The target was the ribosomal silencing factor RsfS from Anaplasma marginale.

Target sequence: MFGGFSVPGYTELKDSVVAVLDEHSASDIVVLDVAGRCQLTEHMIIASGNSSTHVKSLVEHIKKKVSKSGKVLVEGLRDGNWVVISMEGVIVHIFRPEVRSYYRLEELWSHSSRESAQCAGA

Starting minibinder sequence: GEEEREQEEAQYAVIYHMKALTVRRRVEEAAEEGDEEEERRAKRRLRRVLRKARRRVSRKYAPLFEASRRVLQ

Modelled complex:
């Protein structure tokens, strides 16, 4: 019942985050619609910042933009290598480029690997 | 309140589940490649993710991390 639904407000939230990333020069912005494969979120955004300072700046701008849309949690900010931002219906991964290449997060969500890329709800 | 605490816990569960999935893949890949040094490094990173998760989420989310714990055994 809950899986696979797209809530219109989450699409608008996702678009706002992409706009902030683009405005502040994030690179390689990828948006994945994971509603049918993950019960915990609907939109996954992956982007790169060119330095830990840039990554932290992107996070700050995202937080400011979405502060009125609900609770926002941030993990990994101290190092600025791989920061995850969680908000309702949207999860954002901001990487340094070399860290992104090491983990290859997008490949986990490849359609050809049906069993390896799923988030079960609690 | 209680609802805010439960929602925050759920959000942390998502964060750490996603990180654990991603880091576990590196452990498995290093093991397949026979790269013992990289496998040890990736396992240390995975242990850190699971430690952080345990501080933020209760045992009701334990199934999300079962495969990751198994890889570390």
């Amino acid at each position: 019942m809950f899986g696979g639904f797209s809530v219109p407000g989450y699409t608008e939230l996702k678009d706002s985050v992409v706009a902030v990333l683009d405005e502040h020069s994030a690179s390689d912005i990828v948006v994945l619609d994971v509603a049918g494969r993950c019960q915990l979120t609907e939109h996954m955004i992956i982007a790169s910042g060119n330095s830990s300072t840039h990554v932290k700046s992107l996070v700050e701008h995202i937080k400011k933009k979405v502060s009125k849309s609900g609770k926002v949690l941030v993990e990994g900010l101290r190092d600025g290598n791989w920061v995850v931002i969680s908000m309702e219906g949207v999860i954002v991964h901001i990487f340094r480029p070399e860290v992104r290449s090491y983990y290859r997060l997008e490949e986990l969500w490849s359609h050809s690997s049906r069993e390896s890329a799923q988030c079960a709800g609690a | 309140g209680e609802e805010e605490r439960e929602q925050e816990e759920a959000q942390y569960a998502v964060i750490y589940h996603m990180k654990a999935l991603t880091v576990r893949r590196r452990v498995e890949e290093a093991a397949e490649e026979g790269d013992e040094e990289e496998e040890r490094r990736a396992k240390r990173r995975l242990r850190r993710v699971l430690r952080k998760a345990r501080r933020r989420v209760s045992r009701k989310y334990a199934p999300l991390f079962e495969a990751s714990r198994r890889v570390l055994q």

All structures and changes in binding described here were computed, not measured.

## Trial 1

Swapping binder Gln11 to Glu, Tyr16 to Ser, His17 to Asn and Glu29 to Gln gave a far poorer predicted binder, so the starting design remained the incumbent. Position 11 traded hydrogen bonds to the backbone of target Lys71 and Ser86 for a salt bridge with Lys71, which binder Glu8 lost as the pose shifted. The other swaps weakened packing against target Glu75 and removed contacts with target Cys119 and Arg104.

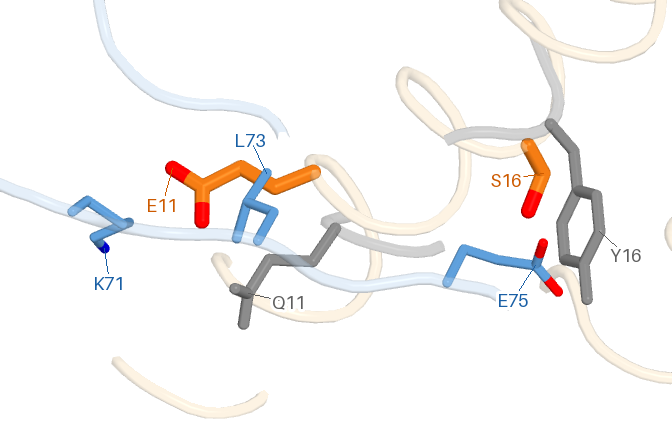
Gln11 to Glu and Tyr16 to Ser (old side chains gray, new orange) near target Lys71, Leu73 and Glu75 (blue), with the old binder laid onto the new pose. Here and below, any dashes link polar atoms that lie close in one sampled model; a bond that most other predictions lack is treated as absent in the text.

## Trial 2

With Gln11 to Ser, Lys19 to Asn, Leu21 to Val and Thr22 to Val, the design ranked far lower. Lys19 had formed a salt bridge with target Glu75 and a hydrogen bond to the backbone of target Trp82; the shorter, neutral Asn merely rested against Trp82. Ser11 also lost the glutamine's bonds to the target backbone, so either loss may have contributed.

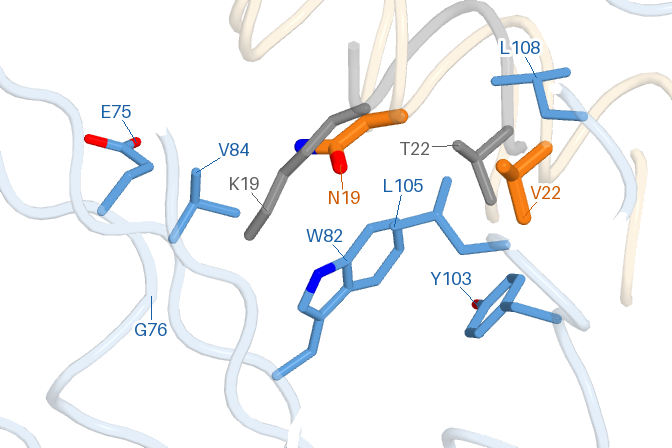
Thr22 to Val and Lys19 to Asn near target Glu75, Trp82 and Tyr103.

## Trial 3

Tyr12 to Phe, His17 to Lys, Arg26 to His and Tyr61 to Arg made binding much less likely, by the model. The original residues had touched target Leu73, Cys119, Tyr102, Tyr103 and Ala122. The variant could not be placed reliably, leaving the cause unresolved.

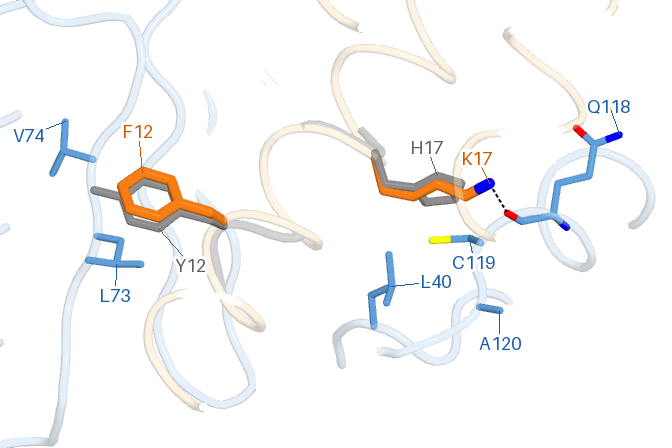
His17 to Lys and Tyr12 to Phe with target Leu73 and Cys119.

## Trial 4

Arg25 to Tyr and Glu38 to Lys were predicted to destabilize the complex. Tyr25 stayed against target Leu108 but lost the arginine's salt bridge to target Glu107. On the binder's second helix, Lys38 gave up the glutamate's hydrogen bond and packing with target Tyr102, plausibly because lysine cannot accept a hydrogen bond from a hydroxyl.

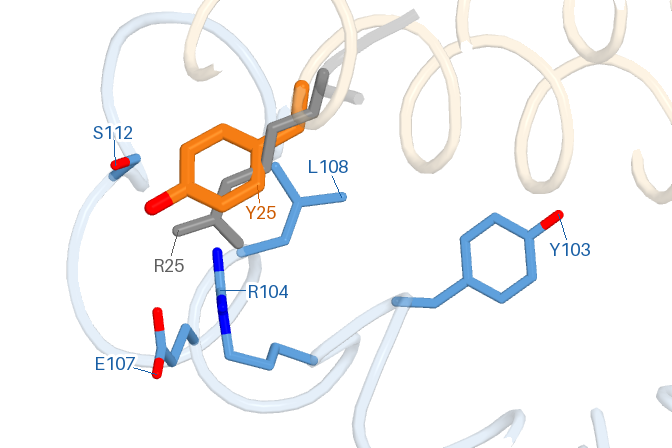
Arg25 to Tyr beside target Arg104, Glu107 and Leu108.

## Trial 5

Combining Gln7 to Tyr, Gln11 to Arg, Met18 to Glu and Arg45 to Lys was expected to give a much weaker binder. No dependable pose emerged. Met18 had lain among target Met44, Ile91, Trp109 and Cys119, where burying a carboxylate would probably be costly, although that swap was not isolated.

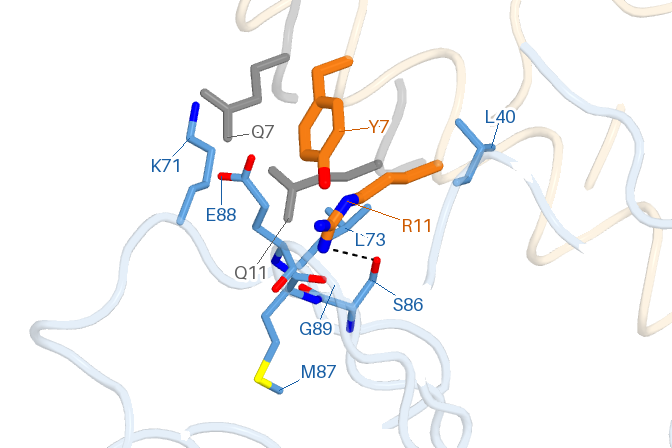
Gln11 to Arg and Gln7 to Tyr with target Lys71, Ser86 and Glu88.

## Trial 6

Arg25 to Leu and Arg26 to Ile left the ranking about level, and the incumbent stayed. Leu25 preserved packing with target Leu108, and Ile26 with target Tyr102 and Tyr103. The loss of Arg25's polar bonds may have been offset by removing positive charge near target Arg104.

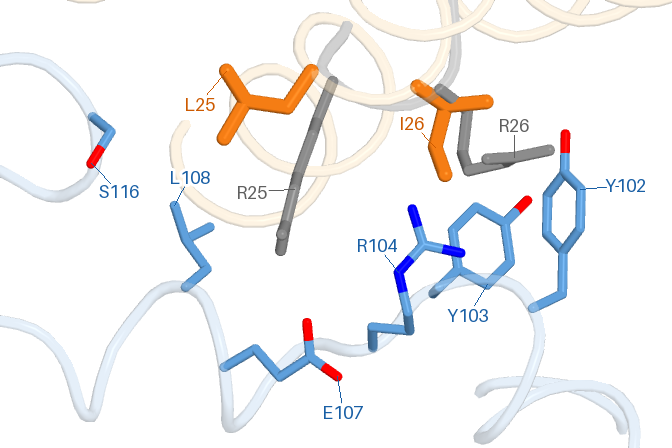
Arg25 to Leu and Arg26 to Ile near target Tyr102, Tyr103, Arg104 and Leu108.

## Trial 7

The variant carrying Glu8 to Ile and Gln11 to Lys ranked far below the incumbent. Ile8 could not keep the salt bridge to target Lys71, and Lys11 paired with target Glu88 instead of bonding to the target backbone. Binder Lys19 and Lys52 also lost their salt bridges to target Glu75, suggesting a disturbance beyond the swapped sites.

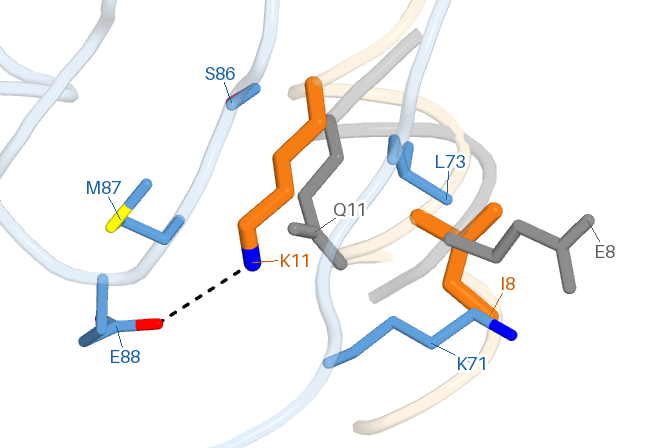
Gln11 to Lys and Glu8 to Ile near target Lys71, Leu73 and Glu88.

## Trial 8

Tyr12 to Trp and Ala67 to Gly produced a better predicted binder, which became the incumbent. Like the tyrosine, Trp12 lay against target Leu73, while binder Gln11 gained packing with target Ser86 and Met87, and binder Gln7 with target Glu88. The larger ring may have seated this end of the first helix more closely. Position 67 made no lasting target contact before or after, but an indirect contribution could not be excluded.

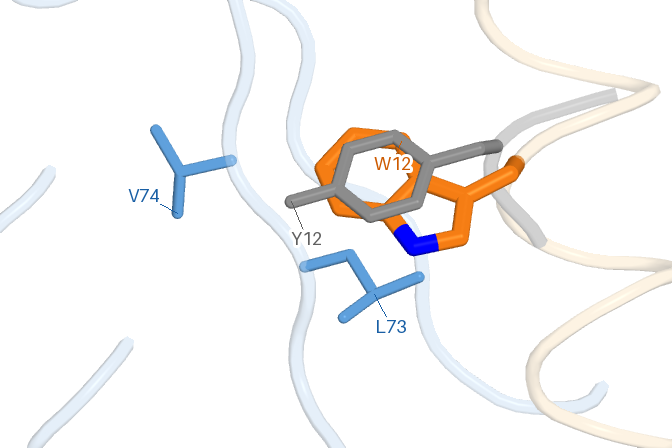
Tyr12 to Trp beside target Leu73 and Val74.

## Trial 9

Gln7 to Ile, Arg26 to Ile, Tyr61 to Val and Leu64 to Ile together ranked lower than the new incumbent. Ile26 kept its packing against the target tyrosines, as in trial 6. The cost more likely lay elsewhere: positions 7 and 61 left target Glu88 and Ala122, position 64 loosened from target Ala120, and binder Gln11 lost its bonds to the target backbone.

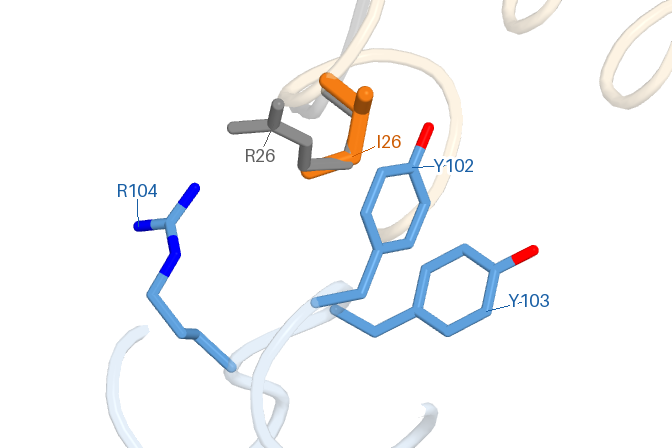
Arg26 to Ile beside target Tyr102, Tyr103 and Arg104.

## Trial 10

After Gln7 to Glu, Val14 to Leu, Leu21 to Tyr and Arg26 to Gln, the design was expected to bind more weakly. Glu7 lost contact with target Glu88, perhaps through charge repulsion, and binder Gln11 no longer bonded to the backbone of target Lys71. New contacts from Leu14, Tyr21 and Gln26 to target Cys119, Leu108 and the Tyr102 backbone, respectively, apparently did not compensate.

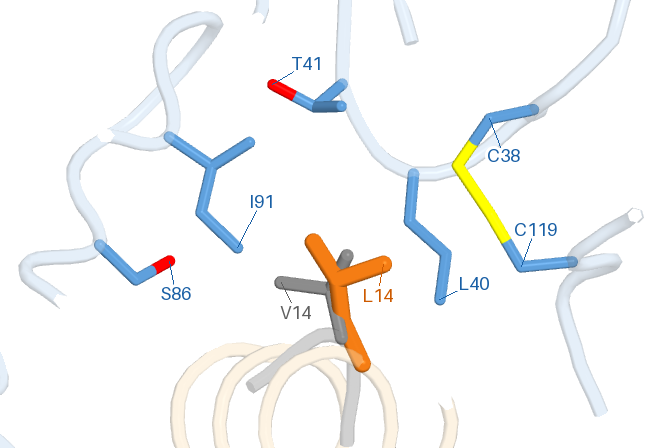
Val14 to Leu among target Leu40, Thr41, Ile91 and Cys119.

## Trial 11

Swapping Trp12 to Phe, Lys19 to Arg, Arg25 to Ala and Arg26 to Glu left the design far less likely to bind, by the model. The replaced residues had engaged target Leu73, Glu75, Trp82, Tyr102 and Leu108, among others. Without a trustworthy pose, no single swap could be blamed.

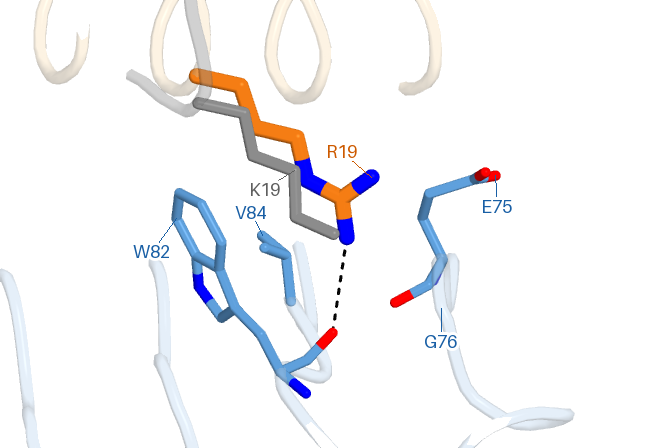
Lys19 to Arg with target Glu75, Trp82 and Val84.

## Trial 12

Gln11 to Val, Val14 to Met, Leu21 to Ile and Glu29 to Gln gave a comparable predicted binder and were not kept. Val11 retained only the contact with target Leu73, and Gln29 lacked the salt bridge to target Arg104. Met14 reached target Cys38 and Ile21 settled against target Leu108, so added nonpolar packing may have balanced the lost polar bonds.

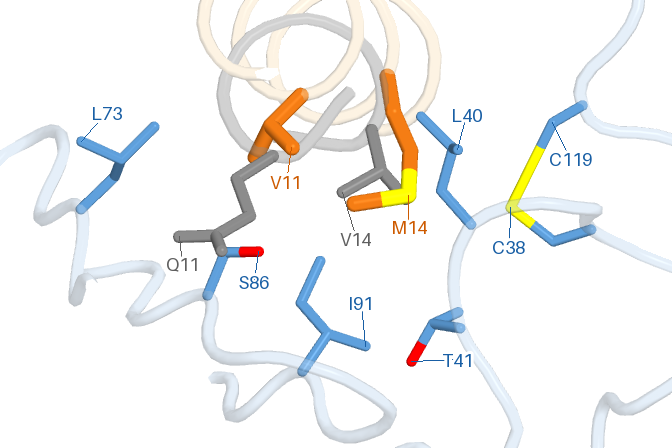
Val14 to Met and Gln11 to Val near target Cys38, Leu40 and Leu73.

## Trial 13

Gly1 to Ser and Thr22 to Pro left the predicted stability of the complex essentially unchanged, and the incumbent stood. Position 1 remained off the interface. Although proline often disrupts helices, Pro22 kept the contacts with target Trp82, Tyr103 and Leu105 and added Leu108. Nearby, binder Lys19 lost its bond to the backbone of target Trp82, possibly cancelling that gain.

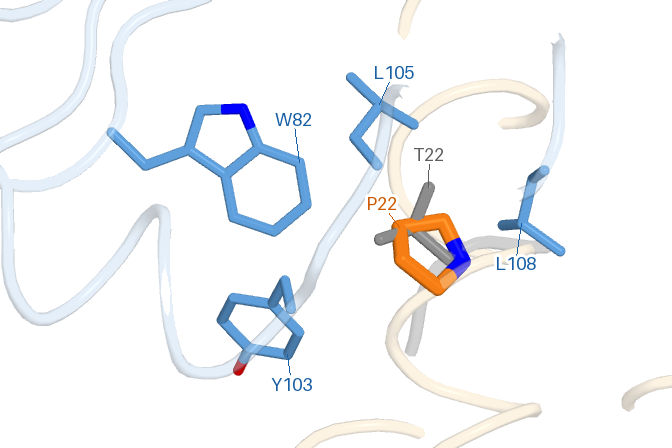
Thr22 to Pro among target Trp82, Tyr103, Leu105 and Leu108.

## Trial 14

With Val14 to Leu and Lys52 to Arg, the design ranked alongside the incumbent without replacing it. Both swaps conserved chemistry and contacts: Leu14 still met target Leu40, Thr41 and Ile91, and Arg52 maintained the salt bridge to target Glu75.

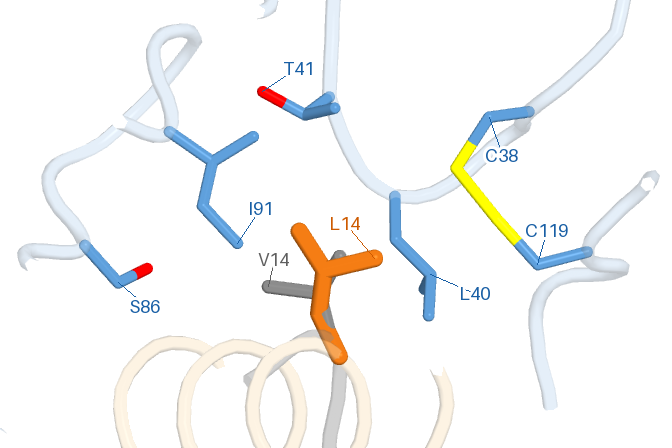
Val14 to Leu beside target Leu40, Thr41 and Ile91.

## Trial 15

Arg26 to Lys and Glu38 to Asp were predicted to destabilize the complex greatly. Lys26 kept the arginine's packing, but Asp38, one methylene shorter than glutamate, lost the hydrogen bond to target Tyr102 and only grazed that residue. Together with trial 4, this suggested that position 38 needed reach as well as an acceptor, although neither trial isolated it.

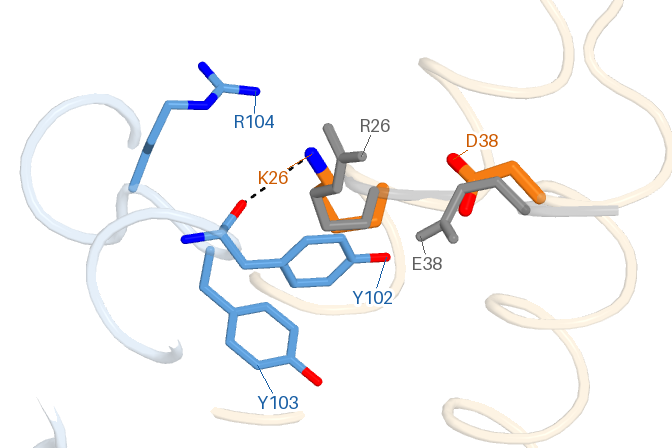
Arg26 to Lys and Glu38 to Asp near target Tyr102, Tyr103 and Arg104.

## Trial 16

His17 to Leu, Met18 to Thr, Thr22 to Pro and Glu29 to Leu were expected to yield a stronger binder, and all were carried forward. Leu17 lay against target Cys119 and Ala122, while binder Arg24 and Leu64 gained hydrogen bonds to the backbone of target Gly121 and Ala122. Thr18 gave up some of the methionine's packing but stayed against target Met44 and hydrogen-bonded to target His93.

Pro22 again reached target Leu108, and Leu29 abandoned the salt bridge to target Arg104. Since the proline had brought no gain in trial 13, the bond to target His93 and the closer hold on the target's C-terminal tail were plausible, but unseparated, explanations.

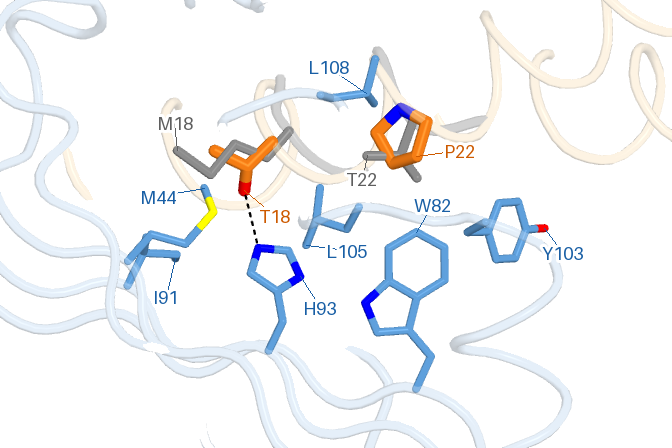
Met18 to Thr and Thr22 to Pro near target Met44, Trp82, His93 and Leu108.

## Trial 17

Gln11 to Phe, Lys19 to Glu, Arg25 to Lys and Arg26 to Phe made a much poorer predicted binder. Its placement on the target was uncertain. Judging from the incumbent, Glu19 would have faced the like charge of target Glu75, and the Phe11 side chain could not have hydrogen-bonded to the target backbone.

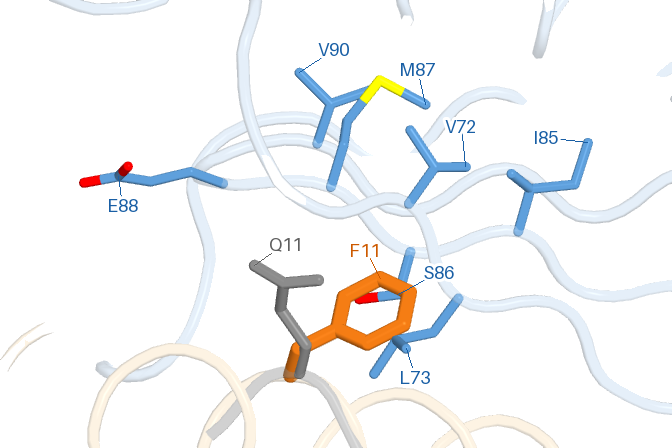
Gln11 to Phe near target Leu73, Ser86 and Met87, with the variant laid onto the earlier design's pose.

## The final design and what the predictions favored

The best design came from trial 16 and ranked far higher than the start, with a confidently predicted interface. It carried Tyr12 to Trp, His17 to Leu, Met18 to Thr, Thr22 to Pro, Glu29 to Leu and Ala67 to Gly.

Final sequence: GEEEREQEEAQWAVIYLTKALPVRRRVELAAEEGDEEEERRAKRRLRRVLRKARRRVSRKYAPLFEGSRRVLQ

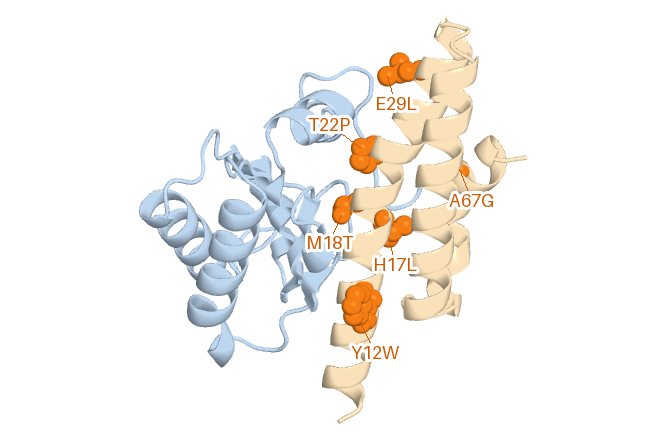
The final complex, with the target pale blue, the binder pale orange and side chains that differ from the start as orange spheres.

The predictions favored an interface carried mainly by the binder's first helix. Along the target's strands, this meant a large aromatic at position 12 and an aliphatic residue at 15 against target Leu73, an acid at 8 for target Lys71, and glutamine at 11 for the target backbone. Lysine at 19 and either lysine or arginine at 52 complemented target Glu75.

Further along, the favored design had leucine at 17 against the target's tail, threonine at 18 for target His93, and compact residues at 22 and 23 against target Trp82 and Tyr103. Binder Glu38 and Arg45 hydrogen-bonded to target Tyr102. Positions 14, 25 and 26 tolerated aliphatic replacements that kept their packing, and the salt bridge from position 29 appeared dispensable.

The predictions disfavored designs with a charge at position 11, an acid at 18, phenylalanine at 12, or a replacement for Lys19 or Glu38. Because every swap came with others, these cautions remain inferences from combinations.